Q: How does a nanobody grip a mostly helical surface where acidic and basic side chains lie among aromatic and sulfur-containing ones? The target is an alanyl-tRNA synthetase class IIc N-terminal domain-containing protein from flowering plants (Mesangiospermae).

Target sequence: MKGIEKFKKTAQDVQGKIFRGQDAFILWDTYGFPLDLTQLMAEERGLAVDVEGFNIAMNEARERCHLSTA

Starting nanobody: DVQLVESGGGLVQPGGSLRLSCAYSGSSSRIYFMDWYRQAPGKERELVAGILVATYSGADSTNYADSVKGRFTISRDSAKNTVYLQMNSLKPEDTAVYYCNALARRGSGEYNYWGQGTQVTVSS

This is the structural model for those sequences.
Amino acid sequence: MKGIEKFKKTAQDVQGKIFRGQDAFILWDTYGFPLDLTQLMAEERGLAVDVEGFNIAMNEARERCHLSTA
Amino acid sequence: DVQLVESGGGLVQPGGSLRLSCAYSGSSSRIYFMDWYRQAPGKERELVAGILVATYSGADSTNYADSVKGRFTISRDSAKNTVYLQMNSLKPEDTAVYYCNALARRGSGEYNYWGQGTQVTVSS
């Protein structure tokens, strides 16, 4: 349930129509709130999720993992 | 602690198909991605295909090496904790040991896991 509360607070603060990919990443990374649920709830509010930005954030985590574990 | 087990390798004729499976288990951690790598004799291990684990439905973003695009498909069945690599139109140069790789997050730490590998041999 913490993820839903975080989503609502983040969505309330959106400027324009785009739910930022980095914010979607925080929901997944910190709250375990999956991307497709973020997309569904954002669409109900007339927002589009920046999936490209989400994927960039996810791939940055992949890059860090490969470098740290060599 | 995540455990990865590959299966589905074997000997197949050129033009044939195989489906590799990677079952993951034992995780109290969030899985961020699952990748397939391969290593042919005398070659460096190379990324073949990856999937970003981010959806409830399993409709996640995917990526492929240029050498396999259009022939290989990575997918995930979230209900079975399994990632698949469907390999079609196989060529002798696809011969390699295929490894499953996963990144998992536990608390503030990120951990990289590898399976044991499964042999794929494409030969007439």

A: It has to pair the charges while covering the oily patches between them. Every structure and binding effect here is a computational judgment of a predicted interface, not a measurement. Numbering runs sequentially along each chain, rather than by an antibody scheme.

Q: The nanobody's E110, in CDR3, forms a salt bridge with target R64. What does E110Y do?

A: It is predicted to improve binding and becomes the running best. Y110 hydrogen-bonds to target D29 and packs against C65, while the nanobody's Y32 and F33 gain contact with target M58. Tyrosine probably suits this spot by offering both a ring and a hydroxyl, with no negative charge near D29.

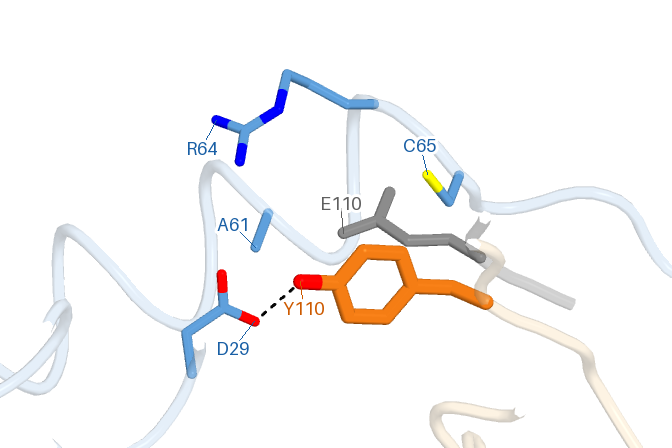
E110Y beside target D29, A61, R64 and C65, with the old side chain gray, the new one orange and target residues blue. The close-ups each come from a single predicted structure, whose polar contacts are dashed; the description keeps to bonds found in a majority of the models.

Q: D35 in CDR1 has a salt bridge to target R62. What about D35Y?

A: This mutant is predicted to weaken binding sharply, and no reliable pose emerges. Losing arginine's charge partner is a likely cause, though the ring's bulk may contribute.

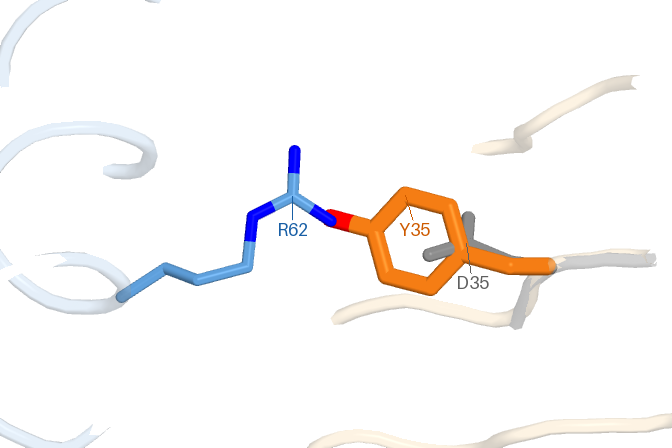
D35Y, overlaid on the earlier pose, near target R62.

Q: F33 in CDR1 lies against target M58, N59 and R62, and Y110 contacts target D29 and C65. How does F33W with Y110N fare?

A: The pair is predicted to impair binding severely, leaving the pose uncertain. Tryptophan may crowd the helix, or asparagine may be too short to replace tyrosine.

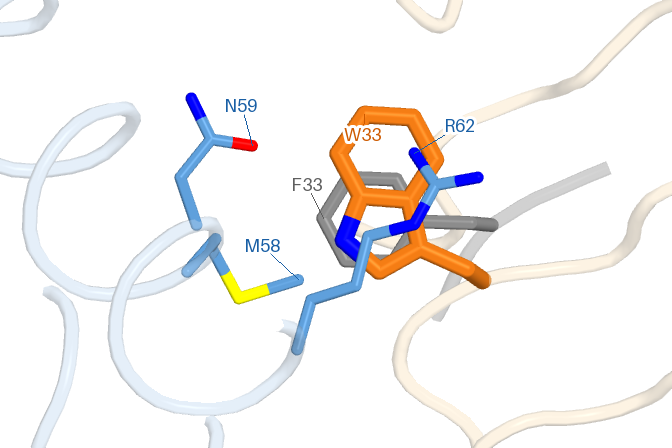
F33W with target M58, N59 and R62.

Q: In CDR2, Y56 rests on target P34, and Y56 and S57 both hydrogen-bond to target D36. What follows from Y56F with S57Y?

A: Together they are predicted to strengthen binding, and both enter the running best. The backbone bonds to D36 survive, serine's side-chain bond goes, and F56 adds packing against target W28. That nonpolar contact may explain the gain, but neither mutation is isolated.

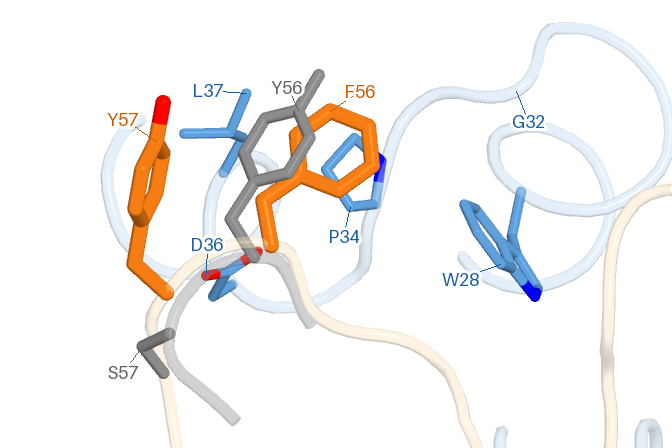
Y56F and S57Y with target W28, G32, P34, D36 and L37.

Q: R30 in CDR1 hydrogen-bonds to the backbone of target W28 and D29. A54 in CDR2 pairs backbones with target L35 and touches F54. What about R30Y with A54M?

A: Predicted binding is far weaker, with no dependable pose. Tyrosine cannot reproduce arginine's array of hydrogen-bond donors, and methionine may not fit where backbones meet. Either could be responsible.

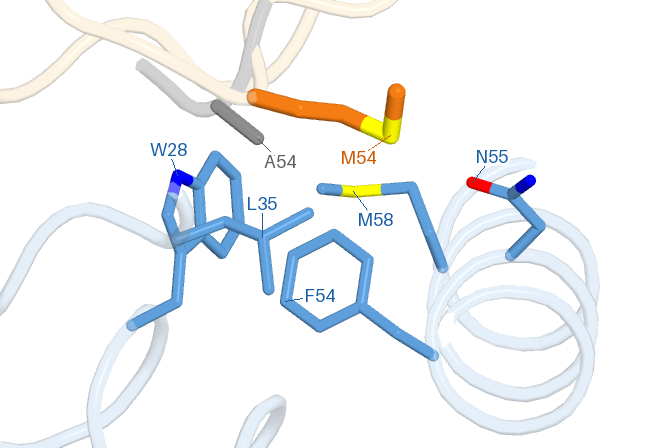
A54M with target W28, L35, F54, N55 and M58.

Q: G50 in CDR2 has no consistent target contact. What does G50Y do?

A: Predicted binding is essentially unchanged, so the running best keeps glycine. The ring only grazes target N59 and R62, apparently tolerated but contributing little.

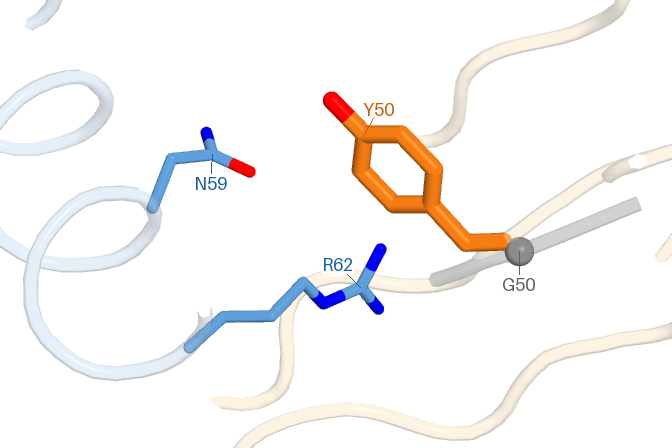
G50Y near target N59 and R62.

Q: D35 pairs with target R62, and N112 in CDR3 brushes target C65. How about D35I with N112W?

A: These are predicted to impair binding greatly, and the pose is unresolved. As with D35Y, the acid facing R62 is gone, which may be enough; tryptophan's share is unknown.

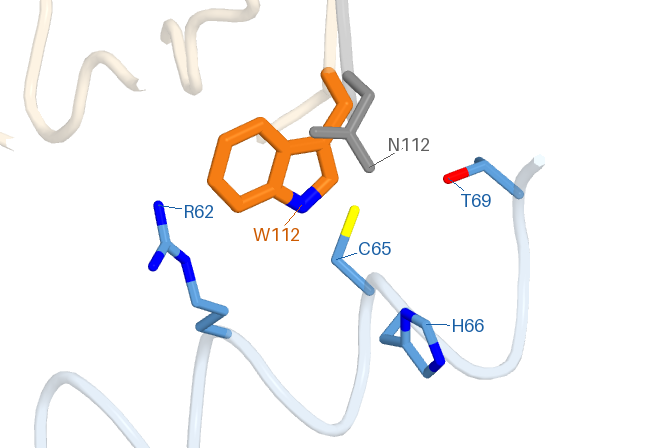
N112W, overlaid on the earlier pose, with target R62, C65, H66 and T69.

Q: T55 in CDR2 sits against target D36, and Y111 in CDR3 hardly reaches target C65. What of T55S with Y111N?

A: The mutant is predicted to weaken binding substantially. S55 still meets D36, N111 has no lasting contact, and the nanobody's R105 loses its packing on target D29. These small shifts don't explain so large a drop; either original residue might support its loop's shape.

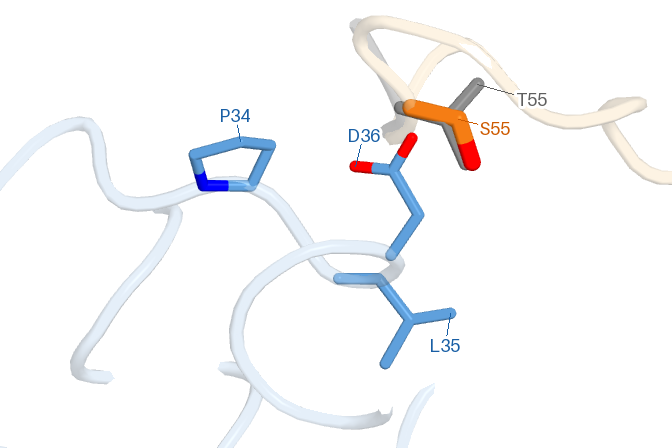
T55S with target P34, L35 and D36.

Q: R105 in CDR3 lies against target D29 and forms a salt bridge with it. And R105L?

A: This single mutation is predicted to impair binding drastically, with no trustworthy pose. Leucine offers the carboxylate neither charge nor hydrogen bonds, so the salt bridge probably acts as an anchor.

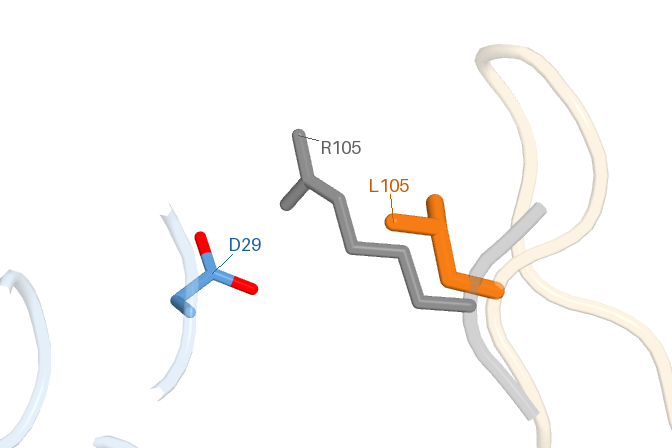
R105L, overlaid on the earlier pose, near target D29.

Q: L103 in CDR3 touches target R62 and C65. What happens with L103T?

A: Predicted binding holds about level, and leucine stays. Threonine retains R62 but loses C65, suggesting that this contact adds little.

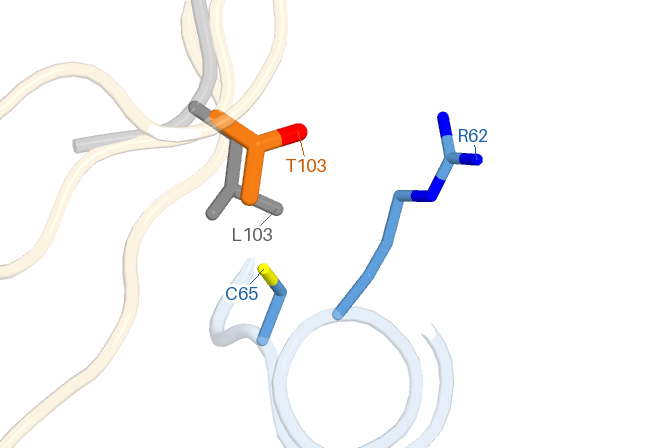
L103T with target R62 and C65.

Q: F56 covers target W28 and P34, while Y110 bonds to target D29 and packs against A61 and C65. What about reverting them with F56Y and Y110E?

A: The reversal is predicted to weaken binding greatly. Y56 loses W28, and E110 regains the R64 salt bridge but puts its negative charge near D29. The nanobody's Y32 and F33 also lose target M58. Repulsion and lost packing plausibly outweigh the restored bridge.

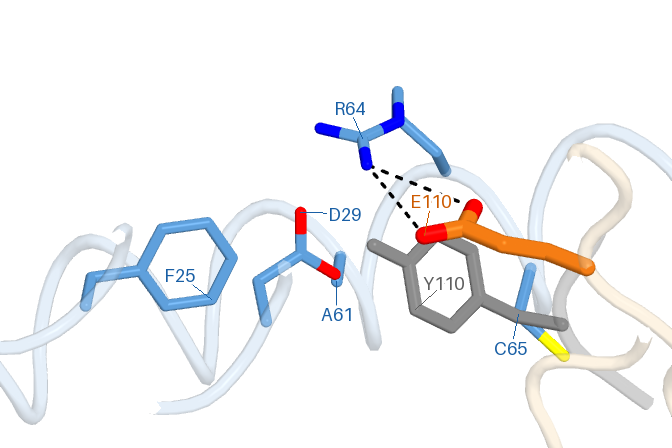
Y110E with target F25, D29, A61, R64 and C65.

Q: With F33 against target M58, N59 and R62, and F56 against target W28 and P34, what do F33Y and F56M do?

A: They are predicted to impair binding. Y33 trades packing on N59 for a hydrogen bond to its backbone, and M56 exchanges W28 for target L37. This mutant alone cannot say which matters.

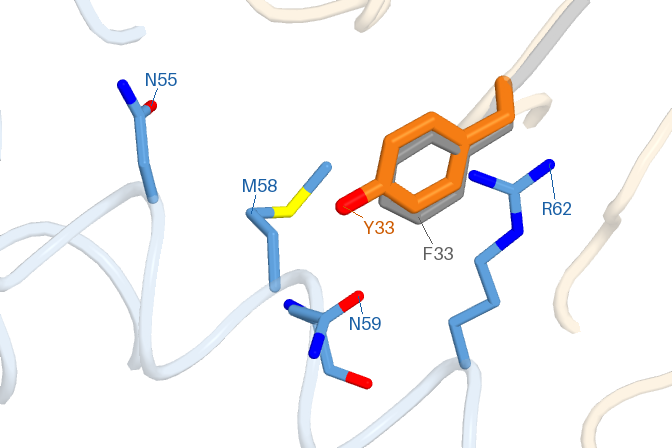
F33Y with target N55, M58, N59 and R62.

Q: And F33Y alone, starting from those same contacts?

A: It too is predicted to weaken binding, so F56M is not needed for a loss. The bond to target N59's backbone appears again, but perhaps fails to repay the cost of stripping water from the hydroxyl.

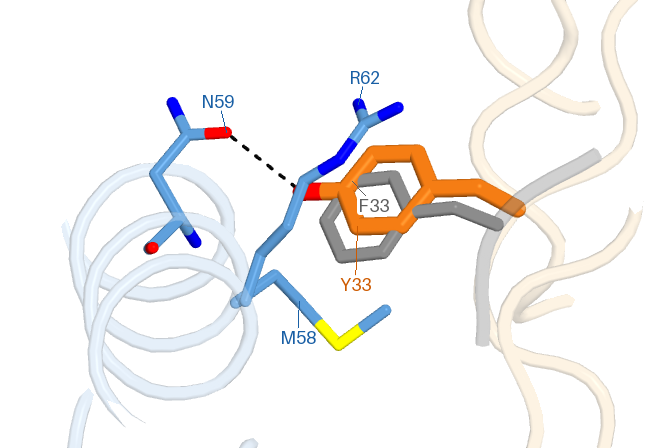
F33Y alone with target M58, N59 and R62.

Q: Y32 in CDR1 packs against target W28, D29 and M58 and hydrogen-bonds to D29. L103 touches target R62 and C65. What about Y32L with L103G?

A: The combination is predicted to improve binding and becomes the running best. Both new residues touch the target only lightly. The nanobody's F33 shifts from target M58 and N59 to C65 and H66, and its R30 gains target G32. Smaller side chains may let their neighbors settle better, though the credit cannot be divided.

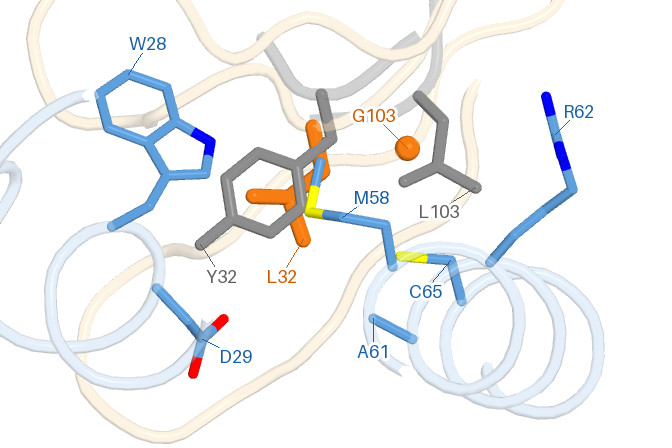
Y32L and L103G with target W28, D29, M58, A61, R62 and C65.

Q: T55 still sits against target D36. What does T55L do?

A: A large loss of binding is predicted. Leucine adds contact with target L35, but neighboring F56 loses target W28. Considering the serine mutant too, threonine's particular branched shape may hold CDR2 in position.

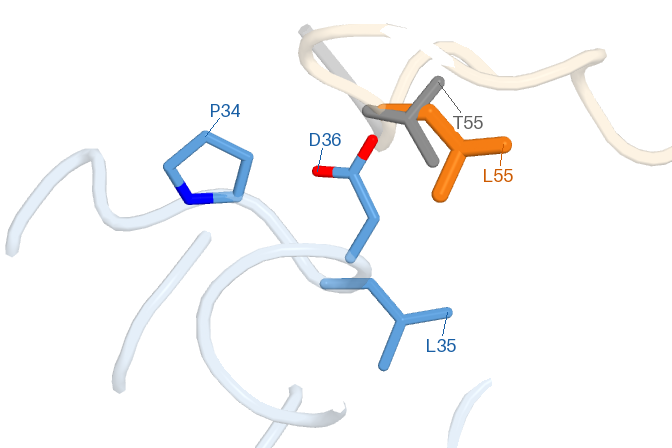
T55L with target P34, L35 and D36.

Q: R30 bonds to the backbone of target W28 and D29 and packs against W28 and G32. G50 now skims target R62. How do R30K and G50S fare?

A: They are predicted to weaken binding. Lysine keeps the backbone bonds but swaps G32 packing for D29, and S50 hydrogen-bonds to R62. The contacts offer no clear explanation, though arginine's flat tip may fit better.

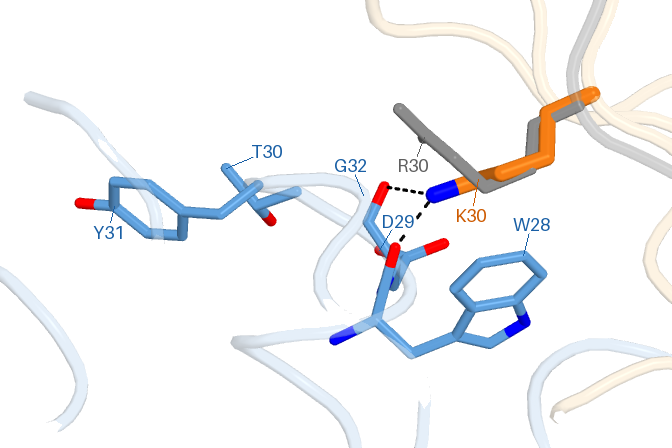
R30K with target W28, D29, T30, Y31 and G32.

Q: L52 in CDR2 nestles against target N55 and M58. What about L52I?

A: That is predicted to impair binding heavily. Isoleucine keeps both partners, yet the nanobody's F56 loses target W28, and its G58 loses a backbone bond to target D36. Branching closer to the backbone probably displaces the loop.

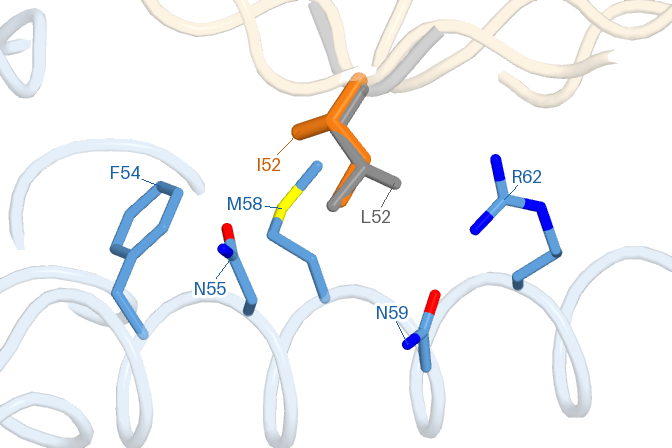
L52I with target F54, N55, M58, N59 and R62.

Q: With G50 skimming target R62, what does G50Y do in the present background?

A: Here it is predicted to strengthen binding and joins the running best. Y50 hydrogen-bonds to target N59 and packs against R62, while the nanobody's D35 replaces its N101 in bonding to target H66. The intervening Y32L and L103G moved F33 away from N59, perhaps opening room for the tyrosine.

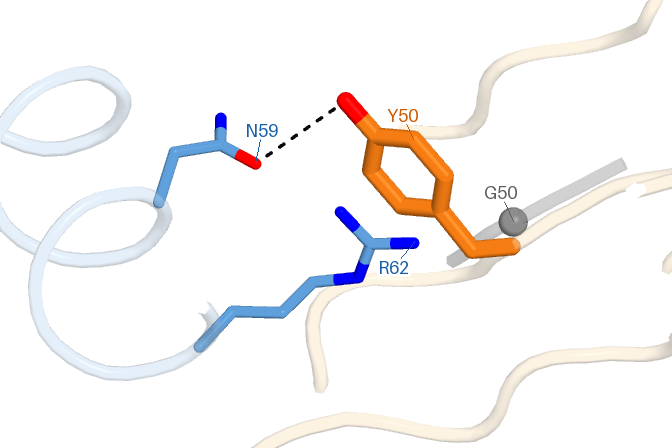
G50Y with target N59 and R62.

Q: Which design is best overall?

A: The one carrying Y32L, G50Y, Y56F, S57Y, L103G and E110Y. It is predicted to improve binding greatly over the start, with a confidently modelled interface.

Its sequence: DVQLVESGGGLVQPGGSLRLSCAYSGSSSRILFMDWYRQAPGKERELVAYILVATFYGADSTNYADSVKGRFTISRDSAKNTVYLQMNSLKPEDTAVYYCNAGARRGSGYYNYWGQGTQVTVSS

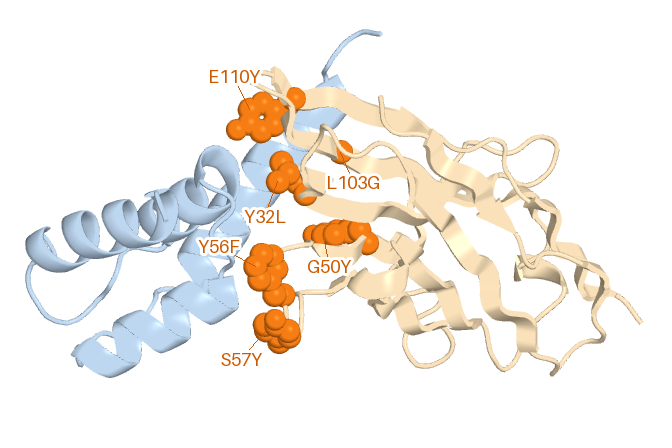
The final complex, with the target pale blue, the nanobody pale orange and side chains that differ from the start as orange spheres.

Q: What does this target want from a binder?

A: The predictions favor two charged anchors, the nanobody's D35 against target R62 and its R105 against target D29, with R30 bonding to the target backbone nearby. They favor aromatic side chains around these: phenylalanine at 33, tyrosine at 110 between target D29 and C65, and tyrosine at 50 once the smaller L32 and G103 are present.

In CDR2, they favor keeping L52, A54 and T55, with F56 over target W28 and P34, Y57 alongside, and the loop's backbone bonded to target L35 and D36. They disfavor neutralizing either anchor, placing an acid at 110, adding a hydroxyl at 33, or reshaping 52 or 55, where even a similar side chain can be costly.